Shaping an antibody Fv against a BON domain-containing protein

The target is a BON domain-containing protein from Anaerolineae, or possibly one domain of it: METNEYPNVYQIHIKGHLDEHRMRWFEGFTVLQHQNGETIISGEMDQAALHGVLNRIRDLGMVIISVKCLVIKGKSNTNGDSLGEPYE

The starting binder is an antibody Fv: VH: EVQLVESGGGLVQPGRSLKLSCLASGSGLDYYLFKWIRQAPGKGLEWVASIVWEFDFTYYADTVKGRFTISRDNARNTLYLQMTSLRSEDTALYYCAAANIVLPYDRLAFWGPGTVVTVSS VL: EIVLTQSPTTMAASPGEKVTLNCLASSSVSYITWYQQKSGASPKLWIYGKSNLASGVPNRFSGSGSGTSYSLAISSMEAEDVATYYCLHAYGSEYQTFGAGTKLELK

Here is the predicted structure of the unmutated complex.
């Protein structure tokens, strides 16, 4: 059963780094680049946004290590400072 | 929501070592970036080190590279800052702070009260 | 490395005055985050992503700017706004730079 009424949180793990120009293509997402040569892109995405992000990564010729969907258990009544706690 | 409490500060001589702890209360720590940020007496805020809990990605300010190590212990929900070769300029109040990495923009929404480190001969 | 220069270093304002605090980056950045720190307290997230107010921040505060020049404004100064305000930039998690702060006092 899919829970499509709310955006899921996705984490996309890729090989390589984005330069400043390329990072602007992912504005609105958290982009964490590590000296081991890997990058994590995270954020809330509906299916259209997810496919858009994946297509952008493909267009850049970068290798996807993993795509992880995080299930969010309820959302706190805060102005965007935190999300609900994910299930394991 | 994450609550943070630092400990382990104290008075130490230059050249010695000290290990700070930050206990993180809450679940879902995997989705958090944690930072050590220090404030010397009468001075501004200075970033020291960061760790991404899930991936163990670590980052260091140039002023502490090679001397300080940030780490975490999943079983104890505790973040550490191991400081070695301490200098007088490391004297500061050390804060532990956290940002949820799935939210846009770097937002350190959660801060501990800090622990004082004094490096003096 | 990006350097953030905050001006003025210290500012005094009377109740009801408009206040503007500036943060100048040494090269172009995409956003600046602002923190408020009252004497004896931990910093608090205040404004993020240029112009978004953190939870609990009064609507008299606003953020603006682009490129190298960013500002925090208070439309009408109140006594509770007395604090030091810091701007921060964190580029790709590899460089994280605070400005030196602007101390805002009541005149």
């Amino acid at each position: 059963m899919e829970t499509n009424e709310y955006p899921n949180v996705y984490q996309i793990h890729i090989k390589g780094h984005l330069d400043e120009h390329r990072m602007r293509w992912f504005e609105g997402f958290t982009v964490l680049q590590h000296q081991n040569g890997e990058t994590i892109i995270s954020g809330e995405m509906d299916q259209a946004a997810l496919h858009g992000v994946l297509n952008r990564i493909r267009d850049l010729g970068m290798v996807i290590i993993s795509v992880k969907c995080l299930v969010i258990k309820g959302k706190s009544n805060t102005n965007g400072d935190s999300l609900g706690e994910p299930y394991e | 929501e994450v609550q943070l409490v630092e400990s382990g500060g104290g008075l130490v001589q230059p050249g010695r070592s000290l290990k700070l702890s930050c206990l993180a209360s809450g679940s879902g720590l995997d989705y958090y970036l944690f930072k050590w940020i220090r404030q010397a007496p009468g001075k501004g805020l200075e970033w020291v080190a960061s760790i991404v809990w899930e991936f163990d990605f670590t980052y260091y300010a140039d002023t502490v590279k090679g001397r300080f190590t940030i780490s975490r212990d999943n079983a104890r929900n505790t973040l550490y800052l191991q400081m070695t070769s301490l200098r007088s300029e490391d004297t500061a109040l050390y804060y532990c702070a956290a940002a949820n990495i799935v939210l846009p923009y770097d937002r350190l929404a959660f801060w501990g009260p800090g622990t004082v480190v004094t490096v003096s001969s | 490395e990006i350097v953030l220069t905050q001006s003025p270093t210290t500012m005094a304002a009377s109740p009801g005055e408009k206040v503007t605090l500036n943060c100048l980056a040494s090269s172009s950045v995409s956003y600046i985050t602002w923190y408020q720190q009252k004497s004896g307290a931990s910093p608090k997230l205040w404004i993020y992503g240029k112009s978004n107010l953190a939870s609990g921040v009064p609507n008299r505060f606003s953020g603006s700017g682009s490129g190298t020049s960013y500002s925090l404004a208070i439309s009408s100064m109140e006594a509770e706004d007395v604090a030091t305000y810091y701007c921060l930039h964190a580029y790709g998690s590899e460089y994280q730079t605070f400005g030196a702060g602007t101390k805002l006092e009541l005149k």

The site consists mainly of target strands, bordered by loops and a helix. From CDR-H2, VH F55, F57 and Y59 cover target Q11, Q33, H34 and I40, while VH E54 forms a salt bridge with target K68. CDR-H3 makes backbone hydrogen bonds to target T30, and VL Y91 meets the target helix at E20 and M23.

Binder residues are labelled VH or VL and numbered sequentially along each chain. Each trial is compared with the parent, the best design so far. All structures and effects on binding are computational predictions, not measurements.

Trial 1 changes P to G at VH position 104, in CDR-H3. For this change, predicted binding is lower. The proline rests against target G28, whereas the variant cannot be placed on the target with confidence. Glycine may leave the loop too flexible to hold its shape, and the proline stays.

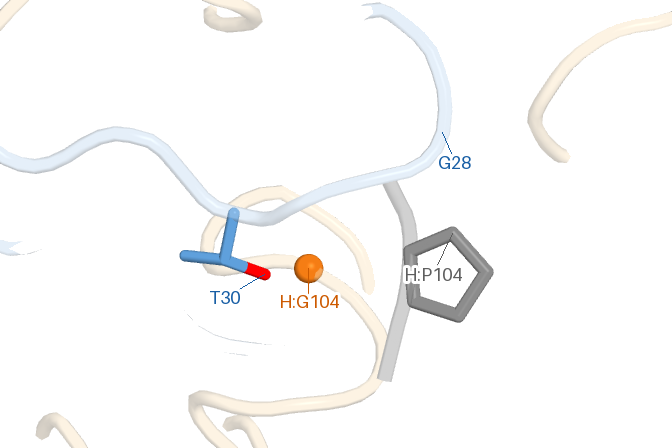
P to G at VH position 104 near target G28 and T30, with the variant laid onto the parent's pose, the old side chain gray, the new one orange and target residues blue. These views use one predicted model apiece and draw its polar contacts as dashes; the text counts only contacts that most of the models share.

Trial 2 changes F to V at VH position 55, in CDR-H2. With valine introduced, the modelled affinity falls. The ring lies against target Q11 and I40, and valine may be too short to span them, although the variant yields no reliable pose to check. The parent stands.

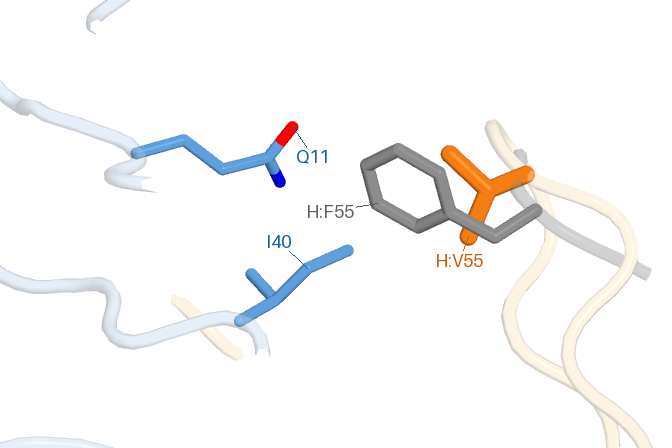
F to V at VH position 55, with target Q11 and I40.

Trial 3 changes N to G at VH position 100, in CDR-H3. Predicted engagement of the target persists about unchanged. The pose shifts, but neither residue holds a steady contact, so there seems little to lose. The asparagine is retained.

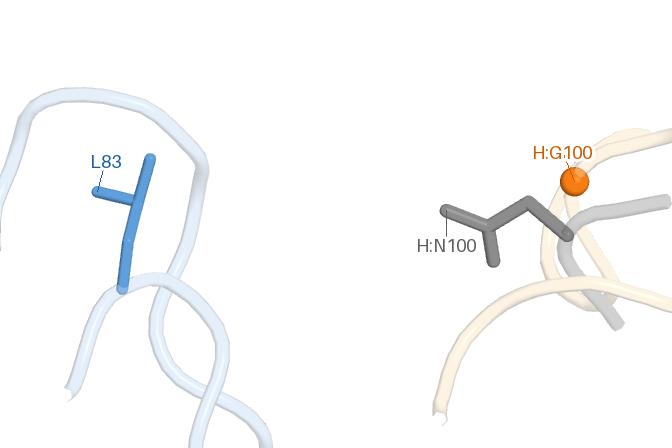
N to G at VH position 100, with target L83.

Trial 4 looks at L to G at VH position 103, also in CDR-H3. The predicted call is reduced binding. Leucine makes a backbone hydrogen bond to target T30, which glycine only grazes. The binder shifts, VH I101 leaves target L32, and new contacts between VH Y31 and target I72 apparently do not compensate. Since the lost bond involves the backbone, added flexibility is a plausible cause. The change is discarded.

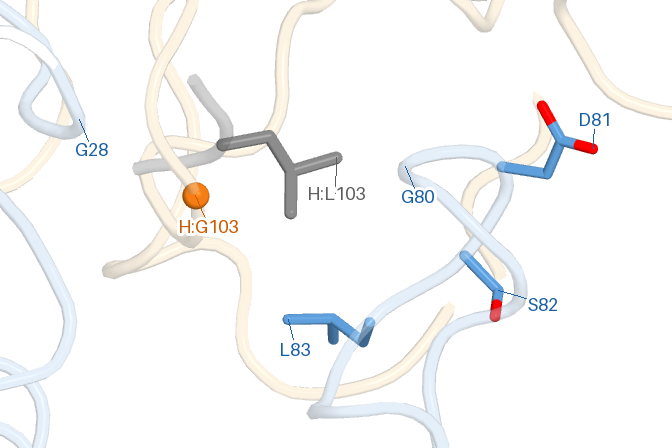
L to G at VH position 103, with target G28 and G80 through L83.

Trial 5 changes S to L at VL position 93, in CDR-L3. After this change, the expected affinity is lower. Serine just brushes target V31 and L32, while leucine packs against L32. The contacts do not explain the loss, but they show that added hydrophobic packing need not help. Serine stays.

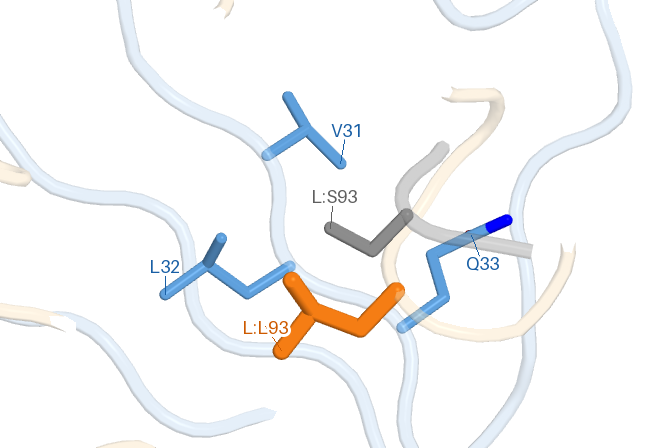
S to L at VL position 93, with target V31, L32 and Q33.

Trial 6 changes Y to E at VH position 59, in CDR-H2. Here is what that does: it lowers predicted affinity. Tyrosine hydrogen bonds to the backbone of target Q33 and lies across Q33 and H34, while glutamate keeps only the H34 contact. As the pose moves, VH I101 loses target L32 and VH Y31 gains target I72. This strand seems to suit a broad ring tipped with a hydrogen bond donor, which a carboxylate cannot imitate. Tyrosine is kept.

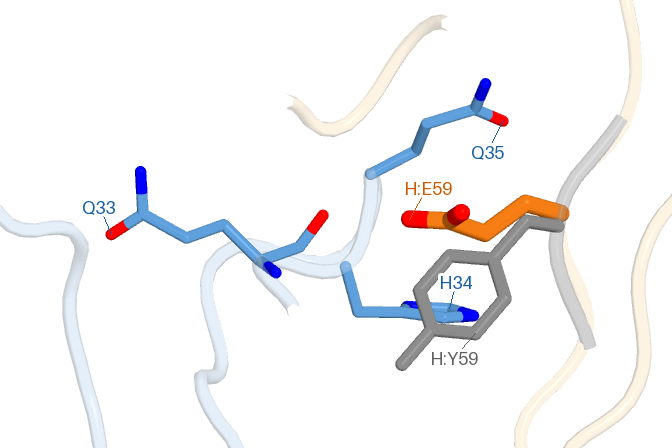
Y to E at VH position 59, with target Q33, H34 and Q35 and the parent laid onto the new pose.

Trial 7 changes G to A at VL position 92, in CDR-L3. For this change, computed binding is higher. Glycine only skims target M23, V31 and Q33, whereas alanine packs against Q33 and forms a backbone-to-backbone hydrogen bond with it. The methyl group may both add surface and restrict the loop to a shape that pairs with the strand. Elsewhere, VH Y105 reaches target G28 and VL S55 reaches target N79. This variant becomes the parent.

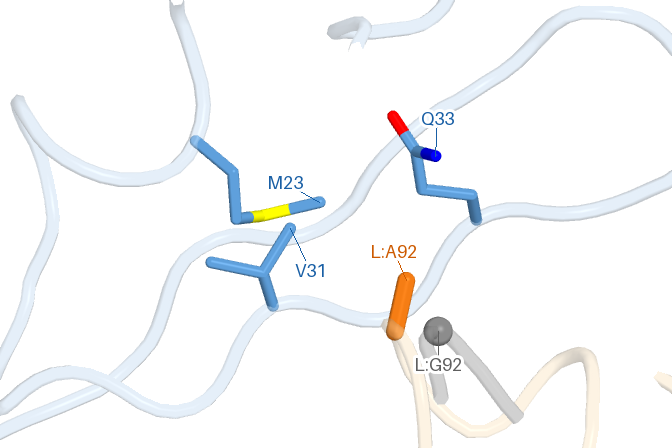
G to A at VL position 92, with target M23, V31 and Q33.

Trial 8 changes F to V at VH position 55 in the new parent. With valine introduced, predicted affinity falls sharply. Contact with target I40 survives, but Q11 is lost. The pose shifts, and VH I101, L103 and Y105 lose their packing against target L32, L83 and G28, respectively. The ring may therefore help seat CDR-H3 as well as its own loop. It stays.

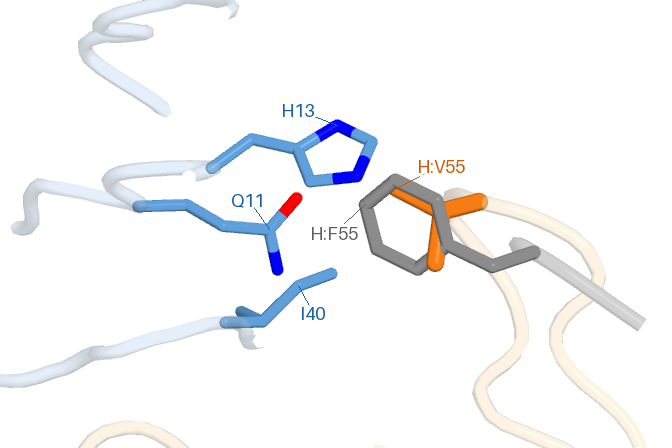
F to V at VH position 55, with target Q11, H13 and I40.

Trial 9 changes S to T at VL position 93. Modelled engagement of the target remains much the same. Like serine, threonine touches target V31 and L32 only lightly, though VH T58 and Y59 lose contacts with target H34. Read alongside the leucine result, this suggests that the position suits small polar residues. The parent is unchanged.

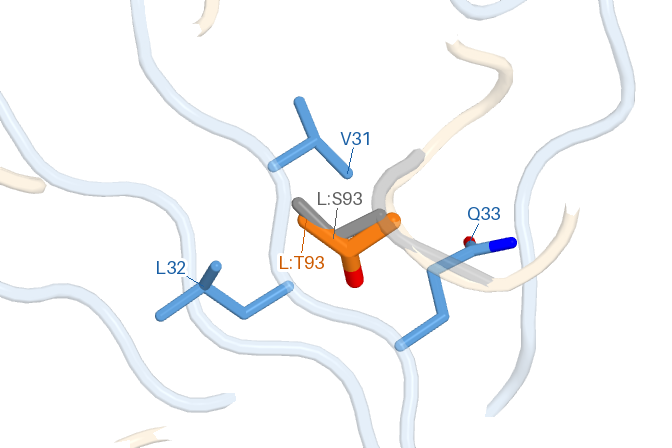
S to T at VL position 93, with target V31, L32 and Q33.

Trial 10 looks at F to K at VH position 110, in CDR-H3. The predicted call is essentially no effect on binding. Phenylalanine scarcely reaches target S82, and lysine finds no lasting partner, consistent with a peripheral position. The VH Y105 and VL S55 contacts gained in trial 7 disappear, suggesting that they contribute little. The change is not carried forward.

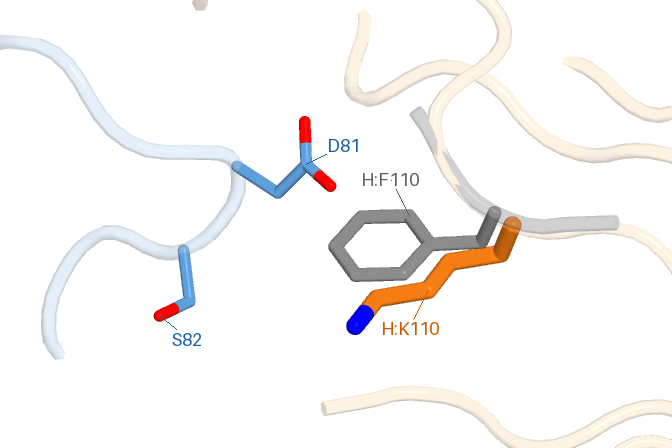
F to K at VH position 110, with target D81 and S82.

Trial 11 changes V to P at VH position 102, in CDR-H3. After this change, the computed affinity is higher. Valine packs against target V9, and proline against both V9 and L83. Its nonpolar ring suits those side chains and may stiffen the loop. The gain comes even though VH Y105 leaves target G28 and VL K50 loses a salt bridge with target E27. This variant becomes the parent.

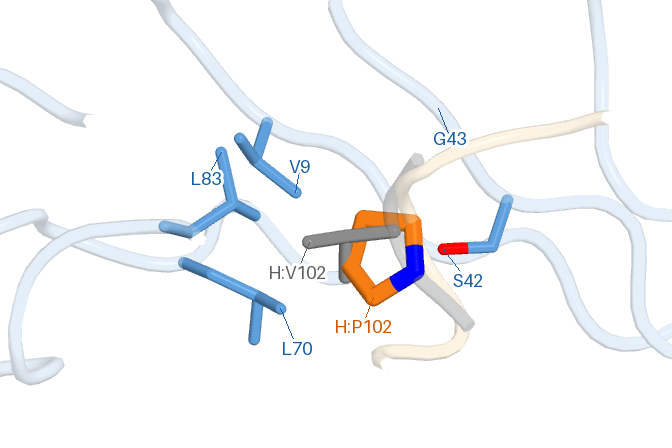
V to P at VH position 102, with target V9, S42, G43, L70 and L83.

Trial 12 changes F to V at VH position 55 in this parent. Its effect is to lower predicted affinity greatly. Phenylalanine now spans target Q11, H13 and I40, while valine reaches only I40. The neighbouring VH E54 and F57 gain packing, but VH S27, VH P104 and VL S55 lose contacts. A short branched side chain again seems unable to replace the ring, and the parent stands.

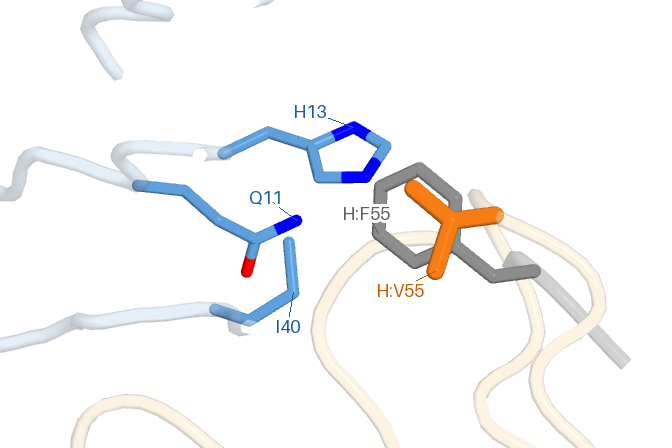
F to V at VH position 55, beside target Q11, H13 and I40.

Trial 13 changes R to H at VH position 107, in CDR-H3. For this change, predicted binding is far lower. Arginine hydrogen bonds to the backbone of target G80, whereas histidine, probably too short, makes no consistent contact. In the shifted pose, VH I101 gains a backbone hydrogen bond to target S42, but VH S27 and N100 release target E85 and L83. Arginine may thus tether this target loop, and it is kept.

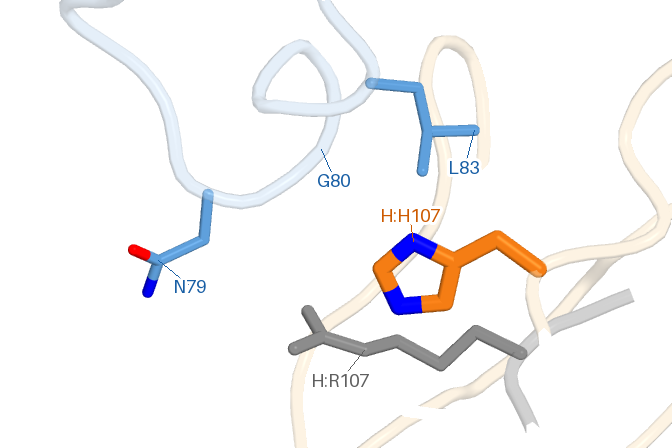
R to H at VH position 107, with target N79, G80 and L83.

Trial 14 changes F to W at VH position 57, in CDR-H2. With tryptophan introduced, the modelled affinity rises. In the parent, phenylalanine packs only against target H34, while the larger indole covers L32, H34, E38, T39 and I40. This wider coverage of the strands probably outweighs the contacts lost between VH S27 and target E85 and between VH F55 and target Q11. This variant becomes the parent.

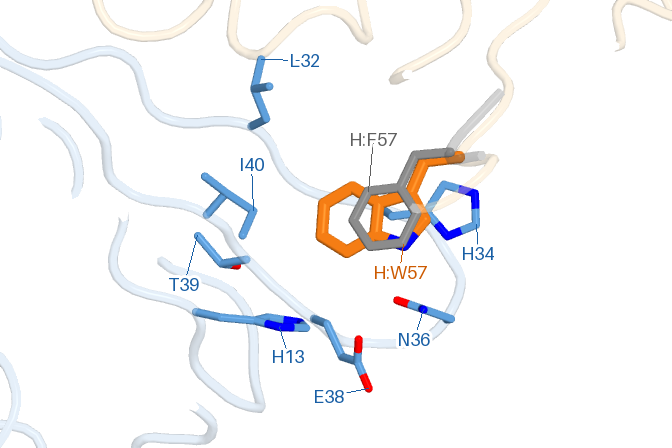
F to W at VH position 57, with target L32, H34, E38, T39 and I40.

Trial 15 changes L to A at VH position 103. Predicted engagement of the target persists about unchanged. The pose shifts, and neither this position nor VH P102 still packs against target L83. Unlike glycine in the earlier parent, however, alanine preserves the backbone hydrogen bond to target T30, suggesting that this bond matters more than side chain bulk. The parent is retained.

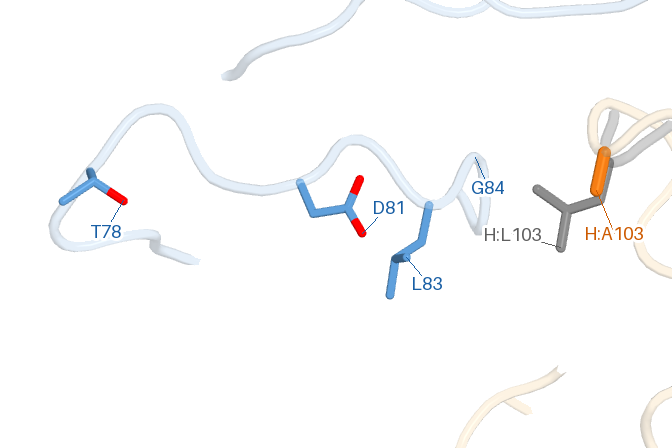
L to A at VH position 103, with target T78, D81, L83 and G84.

The best design comes from trial 14 and combines G to A at VL position 92, V to P at VH position 102 and F to W at VH position 57. Its interface is modelled with confidence, and its predicted binding is far better than that of the starting Fv.

Its sequence is: VH: EVQLVESGGGLVQPGRSLKLSCLASGSGLDYYLFKWIRQAPGKGLEWVASIVWEFDWTYYADTVKGRFTISRDNARNTLYLQMTSLRSEDTALYYCAAANIPLPYDRLAFWGPGTVVTVSS VL: EIVLTQSPTTMAASPGEKVTLNCLASSSVSYITWYQQKSGASPKLWIYGKSNLASGVPNRFSGSGSGTSYSLAISSMEAEDVATYYCLHAYASEYQTFGAGTKLELK

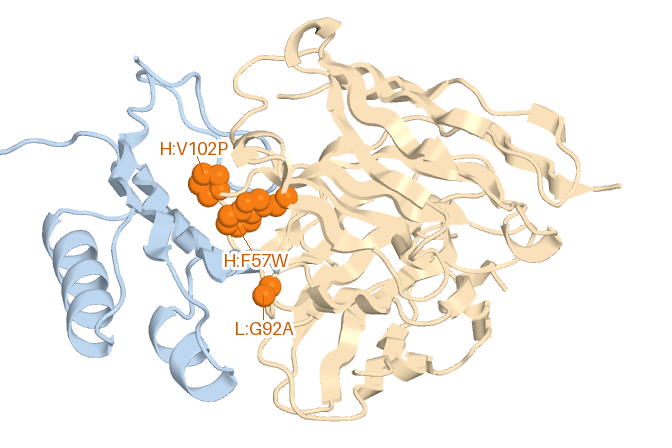
The final complex, with the target pale blue, the binder pale orange and the side chains that differ from the start as orange spheres.

Against this target, the predictions favor large aromatic side chains over the strands: VH F55 on target H13 and I40, VH W57 on the patch around target H34, and VH Y59 bonded to the backbone of target Q33. In CDR-H3, they favor prolines at VH 102 and 104 and a residue at VH 103, leucine or alanine, that preserves the backbone bond to target T30. They also prefer arginine to histidine at VH 107, although its bond to target G80 is not among the final model's steady contacts. In CDR-L3, they favor alanine at VL 92 beside a small polar residue at VL 93.

VH 100 and 110 tolerate the changes tried. The predictions argue against glycine at VH 103 or 104, trading the rings at VH 55 and 59 for valine and glutamate, respectively, and placing a bulky leucine at VL 93.